The target is a Polaribacter protein listed as dihydroorotase, and the sequence here may be just one domain of it. The site combines a helix, neighbouring strands and loops from both ends of the chain. The binder is a nanobody, numbered sequentially along its chain, as the target is. All structures and binding effects here are predictions, not measurements.

Target sequence: MKSYLITVLIVLGSLSLNAQETKIEVKKGDIFEIVKPSGNNYKHINFPRKNIILKKGGVLTNQTVNGKEVIVTKVTKKNNGSTKIKVKPTDGTGFYKVIKSVSINFEEAIKSGEIRVKEDS

Starting nanobody: QVQLVESGGGLVQAGGSLRLSCAASGRTFSIRIMGWFRQAPGKEREFVAAIILKINFPYYADSVKGRFTISRDNAKNTVYLQMNSLKPEDTAVYYCAADRDSLPTEFIERPDYWGQGTQVTVSS

This is the structural model for those sequences.
């Protein structure tokens, strides 16, 4: 029983070490670019519903957000291992002109291509 | 101007493990994604795993999730593929690949640079 438990711990420890080495590295101040939505609308960027944007006097075209550079203002790691980030436009404008910040489901947004790491040009 | 060199391939029994390495050299400052593809005899080359280097973000083909782990060595421009619980269907030539764009879908479709490949053979 003890030797079996030691063997299981070694295997689990090895997997844990590999997972730690691949731990996602996102922090406050990181820069991303909003790209195109993965469907008709962005699925992993949590923009407000259209009626809320309109009530604030906003503009409802995705052209106002596609290509926008954003900076991370907060990172929240959830118990299930997923990451939520809060971002705002780096240019001081709003999303759809009026929305100052939004949250992003980080892993899904990256994997789907809705955001990308900002590249040095 | 980027060279990719794979190592660590070989023959292993089913259920066993191997670790592949890919070392990048040349103008590596422009590389944003590194990863692995494989090609089995008579089949098309398929995506296996990749990592977005700046954010240390790994992603995998469904067929290898939970068995394979990609990681990187920040000091050496090197990525590793730890392959556990290997099956005969994992037998293939494994290719390292790299891309200057940070979009996962573009890496899967057409990476910029390729290595020469390393053979992995899993016996039953």
């Amino acid at each position: 029983m003890k030797s079996y438990l030691i063997t299981v711990l070694i295997v689990l420890g090895s997997l844990s070490l590999n997972a730690q080495e691949t731990k996602i590295e996102v922090k406050k101040g990181d820069i991303f670019e909003i790209v195109k939505p993965s469907g008709n609308n962005y699925k992993h960027i949590n923009f407000p519903r259209k009626n809320i944007i309109l009530k604030k006097g906003g503009v409802l075209t995705n052209q106002t957000v596609n290509g926008k550079e954003v900076i991370v203002t907060k990172v929240t790691k959830k118990n299930n291992g997923s990451t939520k980030i809060k971002v705002k436009p780096t240019d001081g404008t709003g999303f759809y002109k009026v929305i100052k910040s939004v949250s992003i489901n980080f892993e899904e947004a990256i994997k789907s291509g809705e955001i990308r790491v900002k590249e040095d040009s | 101007q980027v060279q990719l060199v794979e190592s660590g391939g070989g023959l292993v029994q089913a259920g066993g493990s191997l670790r592949l390495s890919c070392a990048a050299s040349g103008r590596t400052f422009s590389i944003r994604i590194m990863g692995w593809f494989r090609q089995a005899p008579g089949k098309e080359r398929e995506f296996v795993a990749a990592i977005i280097l700046k954010i240390n973000f790994p992603y995998y083909a469904d067929s290898v999730k939970g068995r394979f782990t990609i990681s990187r060595d920040n000091a050496k421009n090197t990525v590793y593929l730890q392959m556990n619980s290997l099956k005969p269907e994992d037998t293939a030539v494994y290719y390292c690949a790299a891309d200057r764009d940070s979009l996962p879908t573009e890496f899967i479709e057409r990476p910029d640079y390729w290595g020469q490949g390393t053979q992995v053979t899993v016996s039953s």

Each variant is built on the best design so far and compared with it. The swaps are always in the binder.

Q: What happens with valine in place of Asn56, in CDR2?

A: The variant ranks about the same and is not kept. Asn56 hydrogen-bonds to the target's backbone at Glu21 and Lys23 and rests against Thr22 and Glu25. Valine's nonpolar side chain retains only the Glu25 contact, and the pose shifts, so those bonds appear dispensable.

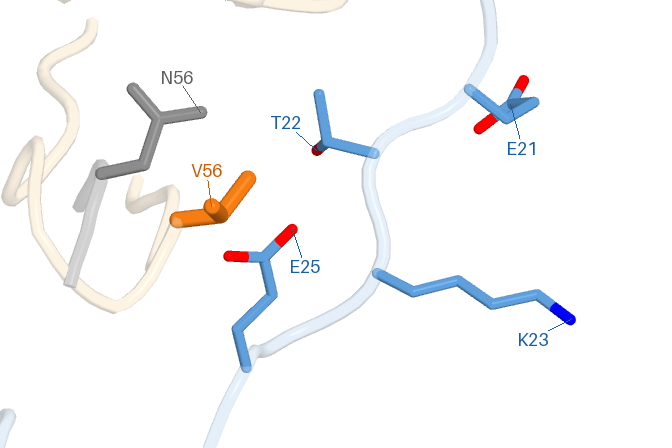
Valine in place of Asn56 near target Glu21, Thr22, Lys23 and Glu25, with the old side chain gray, the new one orange and target residues blue. Dashes in these pictures mark polar contacts in a single prediction; some don't hold up in repeat predictions, and the text doesn't count them.

Q: What about valine in place of Leu103, in CDR3?

A: This swap is predicted to diminish binding. Leucine lies against the target's Gly113 and Arg116, while the shorter valine reaches only Arg116. Glycine leaves room at a protein's surface, and leucine probably has the length to use it.

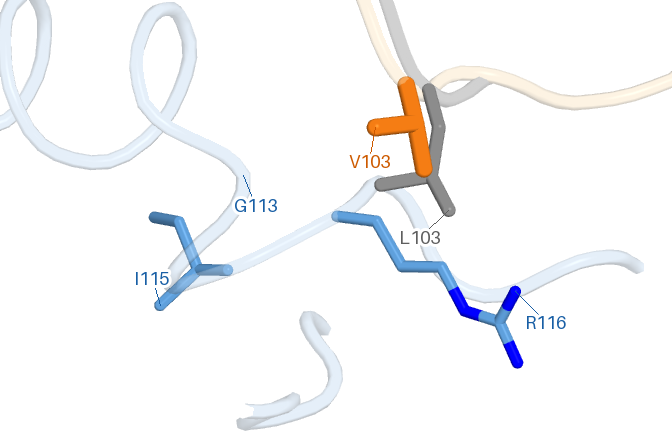
Valine in place of Leu103, with target Gly113, Ile115 and Arg116.

Q: How does aspartate fare in place of Ser102, in CDR3?

A: It ranks far worse. Serine hydrogen-bonds to the backbone of the target's Val117, whereas the aspartate variant cannot be placed reliably on the target. A larger, negative side chain may fit poorly so near that backbone and the acidic Glu119.

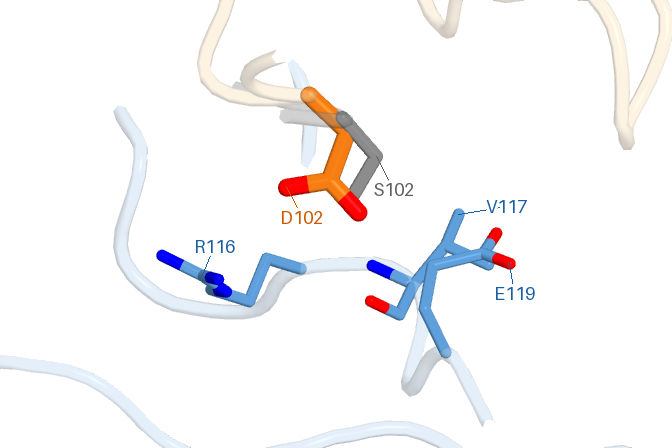
Aspartate in place of Ser102, with target Arg116, Val117 and Glu119.

Q: What does histidine do in place of Thr105, in CDR3?

A: It is predicted to stabilize the complex and is carried forward. Threonine grazes the target's Lys111, and histidine makes no lasting contact. The binder's Pro104 trades target Ile110 for Lys111, so the benefit may come indirectly from how the loop sits.

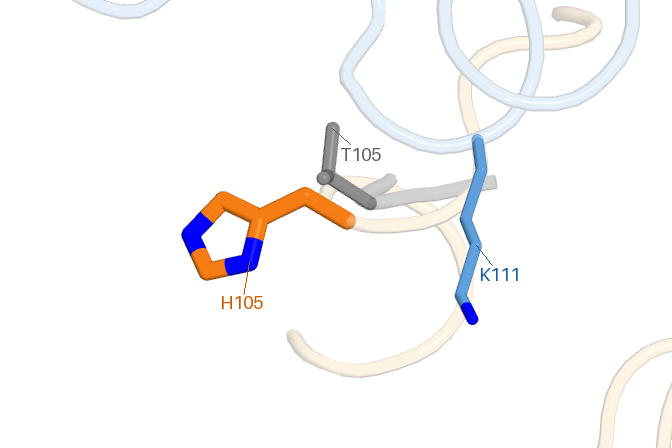
Histidine in place of Thr105, with target Lys111.

Q: And leucine in place of the adjacent Pro104?

A: The variant is superior by the score and becomes the best design so far. Proline rests on the target's Lys111, while leucine only brushes it and Ile110. However, the binder's Tyr59 now meets Lys111, and the binder's Lys65 no longer sits near that like charge. Removing a rigid proline may permit this adjustment.

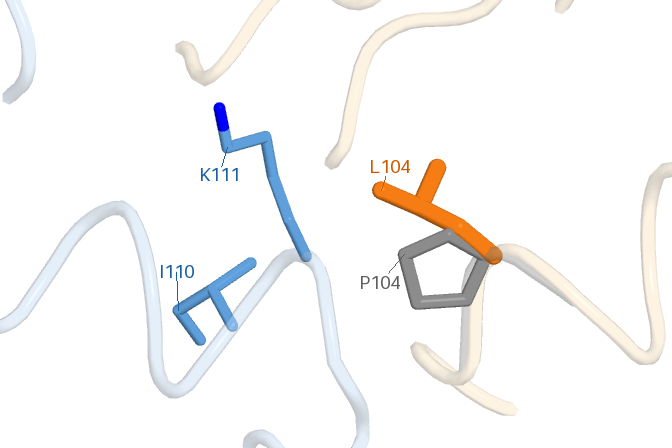
Leucine in place of Pro104, with target Ile110 and Lys111.

Q: What comes of arginine in place of Ser30, in CDR1?

A: Predicted binding is essentially unchanged, and serine stays. Neither residue holds a contact with the target. The binder's Arg32 loses its hydrogen bond to the backbone of target Val117, at no evident cost.

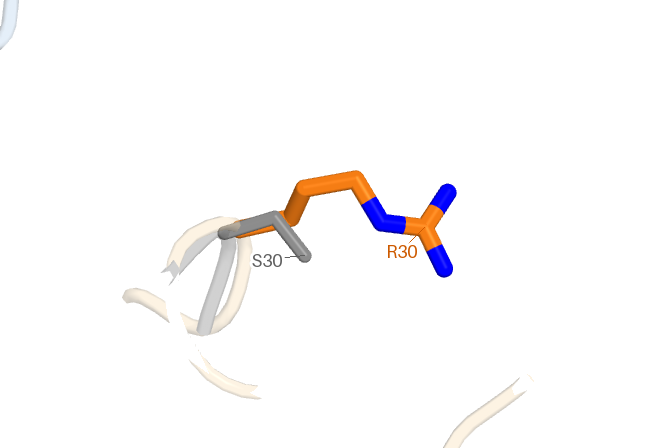
Arginine in place of Ser30, with no target residue close enough to draw.

Q: How about glutamine in place of Asn56?

A: It is predicted to destabilize the complex. The longer amide hydrogen-bonds to the target's Glu25 but gives up Thr22 and the bond to the Lys23 backbone. Valine loses these too without penalty, so the contacts alone do not explain the drop.

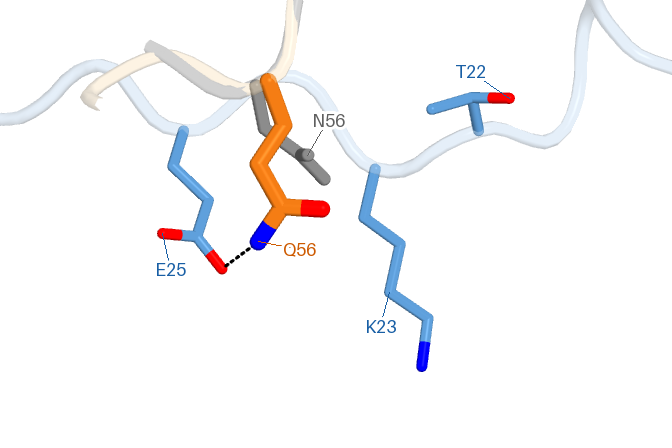
Glutamine in place of Asn56, with target Thr22, Lys23 and Glu25.

Q: What happens with tyrosine in place of Arg32, in CDR1, and serine in place of Asp101, in CDR3?

A: Together they are predicted to boost binding, and both are kept. The salt bridges from Arg32 to target Glu119 and from Asp101 to target Arg116 disappear, as does arginine's bond to the Val117 backbone. Tyrosine lies against Val117 and Glu119 and hydrogen-bonds to the backbone of Asp120.

Ser101 only skims Glu119, but the binder's Ser102 now nestles against that glutamate and hydrogen-bonds to it. Close fit may be worth more here than exposed charge pairs, though neither swap can be credited alone.

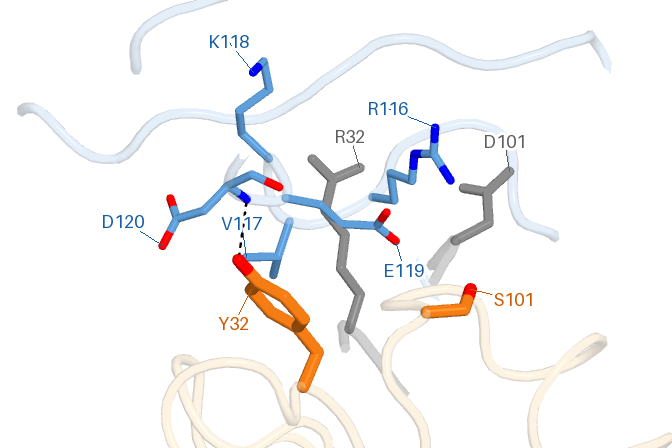
Tyrosine in place of Arg32 and serine in place of Asp101, with target Arg116, Val117, Glu119 and Asp120.

Q: What does arginine do in place of Tyr59, in CDR2?

A: The ranking hardly moves, and tyrosine stays. Both lie against the target's Lys111, although the binder's Phe57 loses touch with that lysine. Arginine's long stem may stand in for the ring despite the like charge.

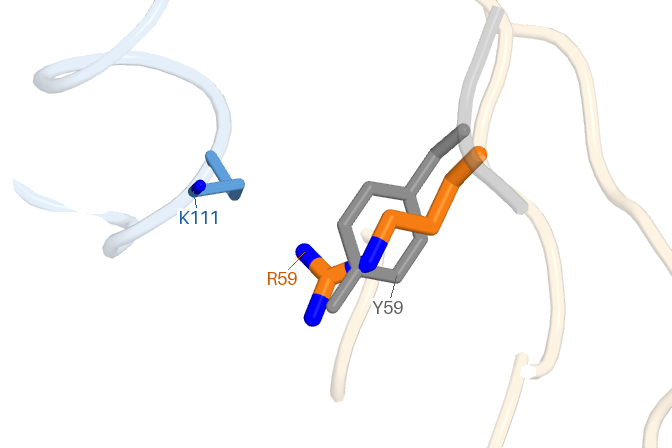
Arginine in place of Tyr59, with target Lys111.

Q: What about lysine in place of Ile55, in CDR2?

A: The variant is far inferior by the score. Isoleucine sits among the target's Phe32, Phe106, Ile110 and Val117, while its backbone hydrogen-bonds to that of Glu25. With lysine, no dependable binding pose emerges, probably because burying a charge in this hydrophobic pocket is costly.

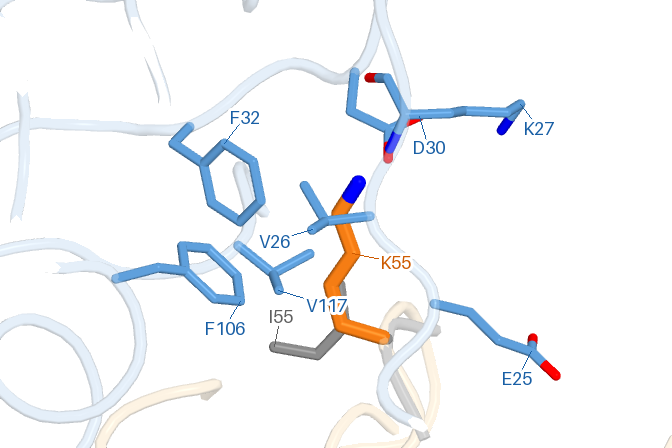
Lysine in place of Ile55, laid onto the earlier design's pose, with target Glu25, Phe32, Phe106 and Val117.

Q: How do tryptophan in place of Tyr32 and valine in place of Ile55 fare?

A: The pair ranks worse. Tryptophan still covers the target's Val117 and Glu119 but lacks the bond to Asp120. Valine keeps the backbone bond and most of the pocket, yet falls short of Ile110. The binder's Leu103 also leaves target Gly113. A less well filled pocket is a plausible cause, but the swaps are not tested separately.

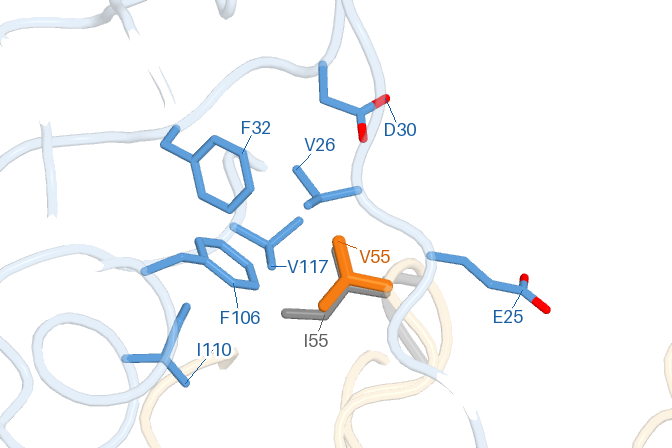
Valine in place of Ile55, with target Phe32, Phe106, Ile110 and Val117.

Q: And glycine in place of Ser101?

A: The two designs rank about level, so serine remains. Either residue just brushes the target's Glu119, suggesting that the serine hydroxyl contributes little.

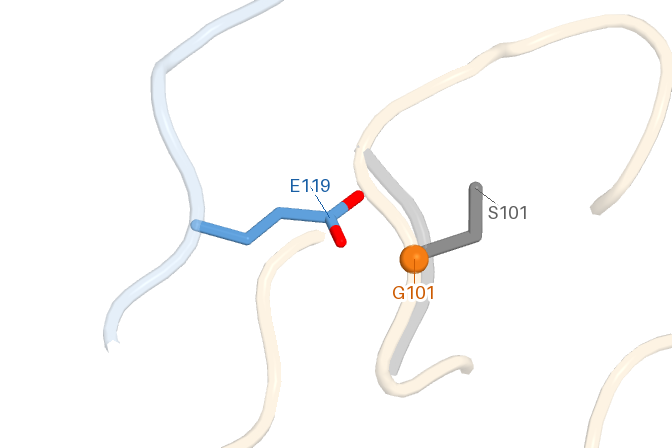
Glycine in place of Ser101, with target Glu119.

Q: What comes of histidine in place of Tyr32?

A: No clear change in binding is predicted, and the swap is not adopted. The smaller ring stays against the target's Glu119 but loses Val117 and the Asp120 bond. Those extra tyrosine contacts therefore seem optional.

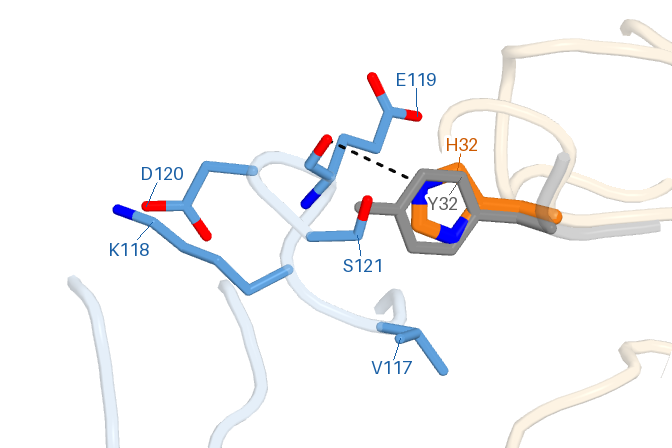
Histidine in place of Tyr32, with target Val117, Glu119 and Asp120.

Q: What happens with arginine in place of Tyr59 and glycine in place of Ser102?

A: This combination is predicted to diminish binding. The pose shifts, and arginine now only grazes the target's Lys111. Glycine loses serine's hydrogen bonds to Val117 and Glu119 and merely skims Arg116, while the binder's Ser101 gains a backbone bond to that arginine. Since Arg59 alone is neutral, losing Ser102 is the likelier cause.

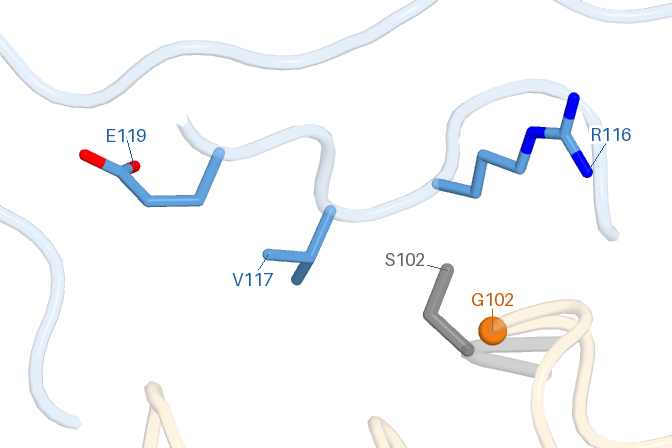
Glycine in place of Ser102, with target Arg116, Val117 and Glu119.

Q: How about valine in place of Ile52, in CDR2?

A: It scores much the same, and isoleucine stays. Isoleucine lightly touches the target's Ile110 and Val117, and valine only the latter. Such glancing contact apparently counts for little.

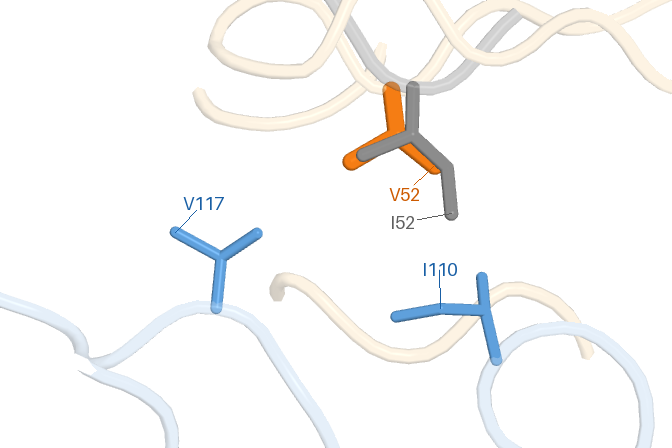
Valine in place of Ile52, with target Ile110 and Val117.

Q: What do serine in place of Leu103 and valine in place of Leu104 do?

A: They are predicted to destabilize the complex greatly. Neither shorter side chain keeps hold of the target: position 103 loses Gly113 and Arg116, and position 104 its light touch on Ile110 and Lys111. This fits the earlier cost of shortening Leu103, though both swaps may contribute.

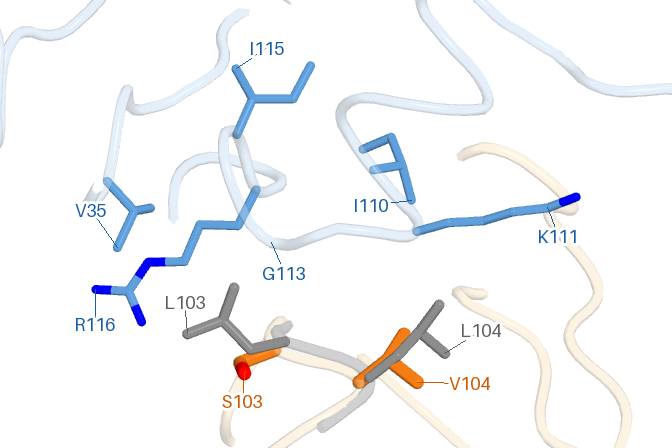
Serine in place of Leu103 and valine in place of Leu104, with target Ile110, Lys111, Gly113 and Arg116.

Q: What about aspartate in place of Ser101 and phenylalanine in place of Ser102?

A: The variant ranks far worse. Aspartate finds no stable partner, while phenylalanine lies across the target's Arg116, Val117 and Glu119 without serine's hydrogen bonds. The binder's Lys54 gains a bond to the backbone of target Lys118, but Tyr32 loses Val117 and Asp120, and Leu103 loses Gly113. The bulky ring may displace its neighbours, though its effect is not isolated.

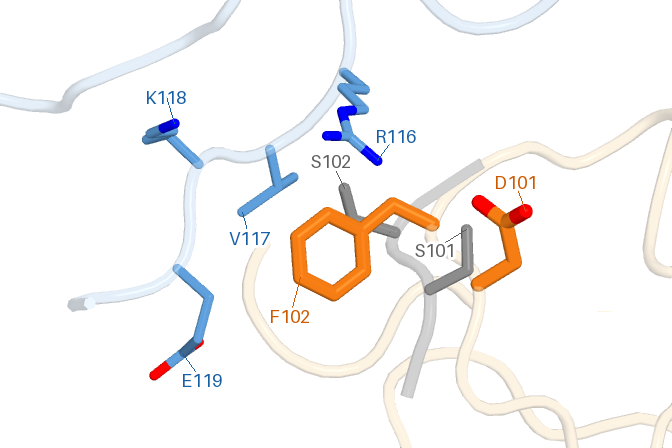
Aspartate in place of Ser101 and phenylalanine in place of Ser102, with target Arg116, Val117 and Glu119.

The best design overall carries Tyr32, Ser101, Leu104 and His105. It ranks far better than the start, and its interface is predicted with confidence.

Final nanobody: QVQLVESGGGLVQAGGSLRLSCAASGRTFSIYIMGWFRQAPGKEREFVAAIILKINFPYYADSVKGRFTISRDNAKNTVYLQMNSLKPEDTAVYYCAADRSSLLHEFIERPDYWGQGTQVTVSS

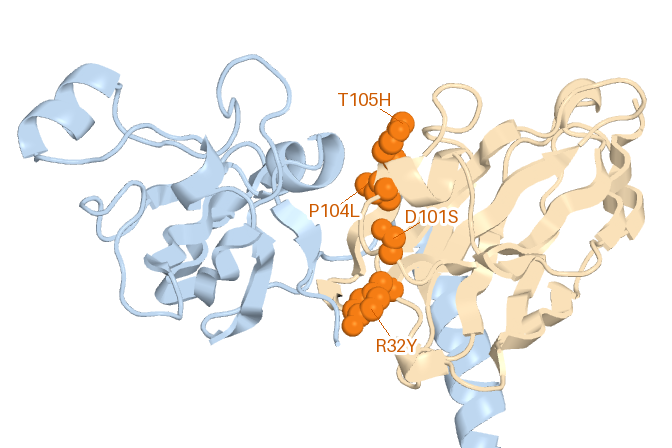
The final complex, with the target pale blue, the binder pale orange and side chains that differ from the start as orange spheres.

So what does this target want? The predictions favor isoleucine at binder position 55, filling the pocket of target Phe32, Phe106, Ile110 and Val117. Beside it, the binder's Phe57 covers target Ile24 and the helix. In CDR3, they favor a small hydrogen-bonding serine at 102, facing target Val117 and Glu119, and a leucine at 103 long enough to reach Gly113.

Around that core, the favored choices are tyrosine or histidine at 32 together with a small neutral residue at 101, and leucine and histidine at 104 and 105, which probably act indirectly. Positions 30, 52 and 59 tolerate the single swaps tried. The predictions argue against a charge at 55, glutamine at 56, a shorter side chain at 103, and giving up Ser102, since every variant that replaces it ranks worse.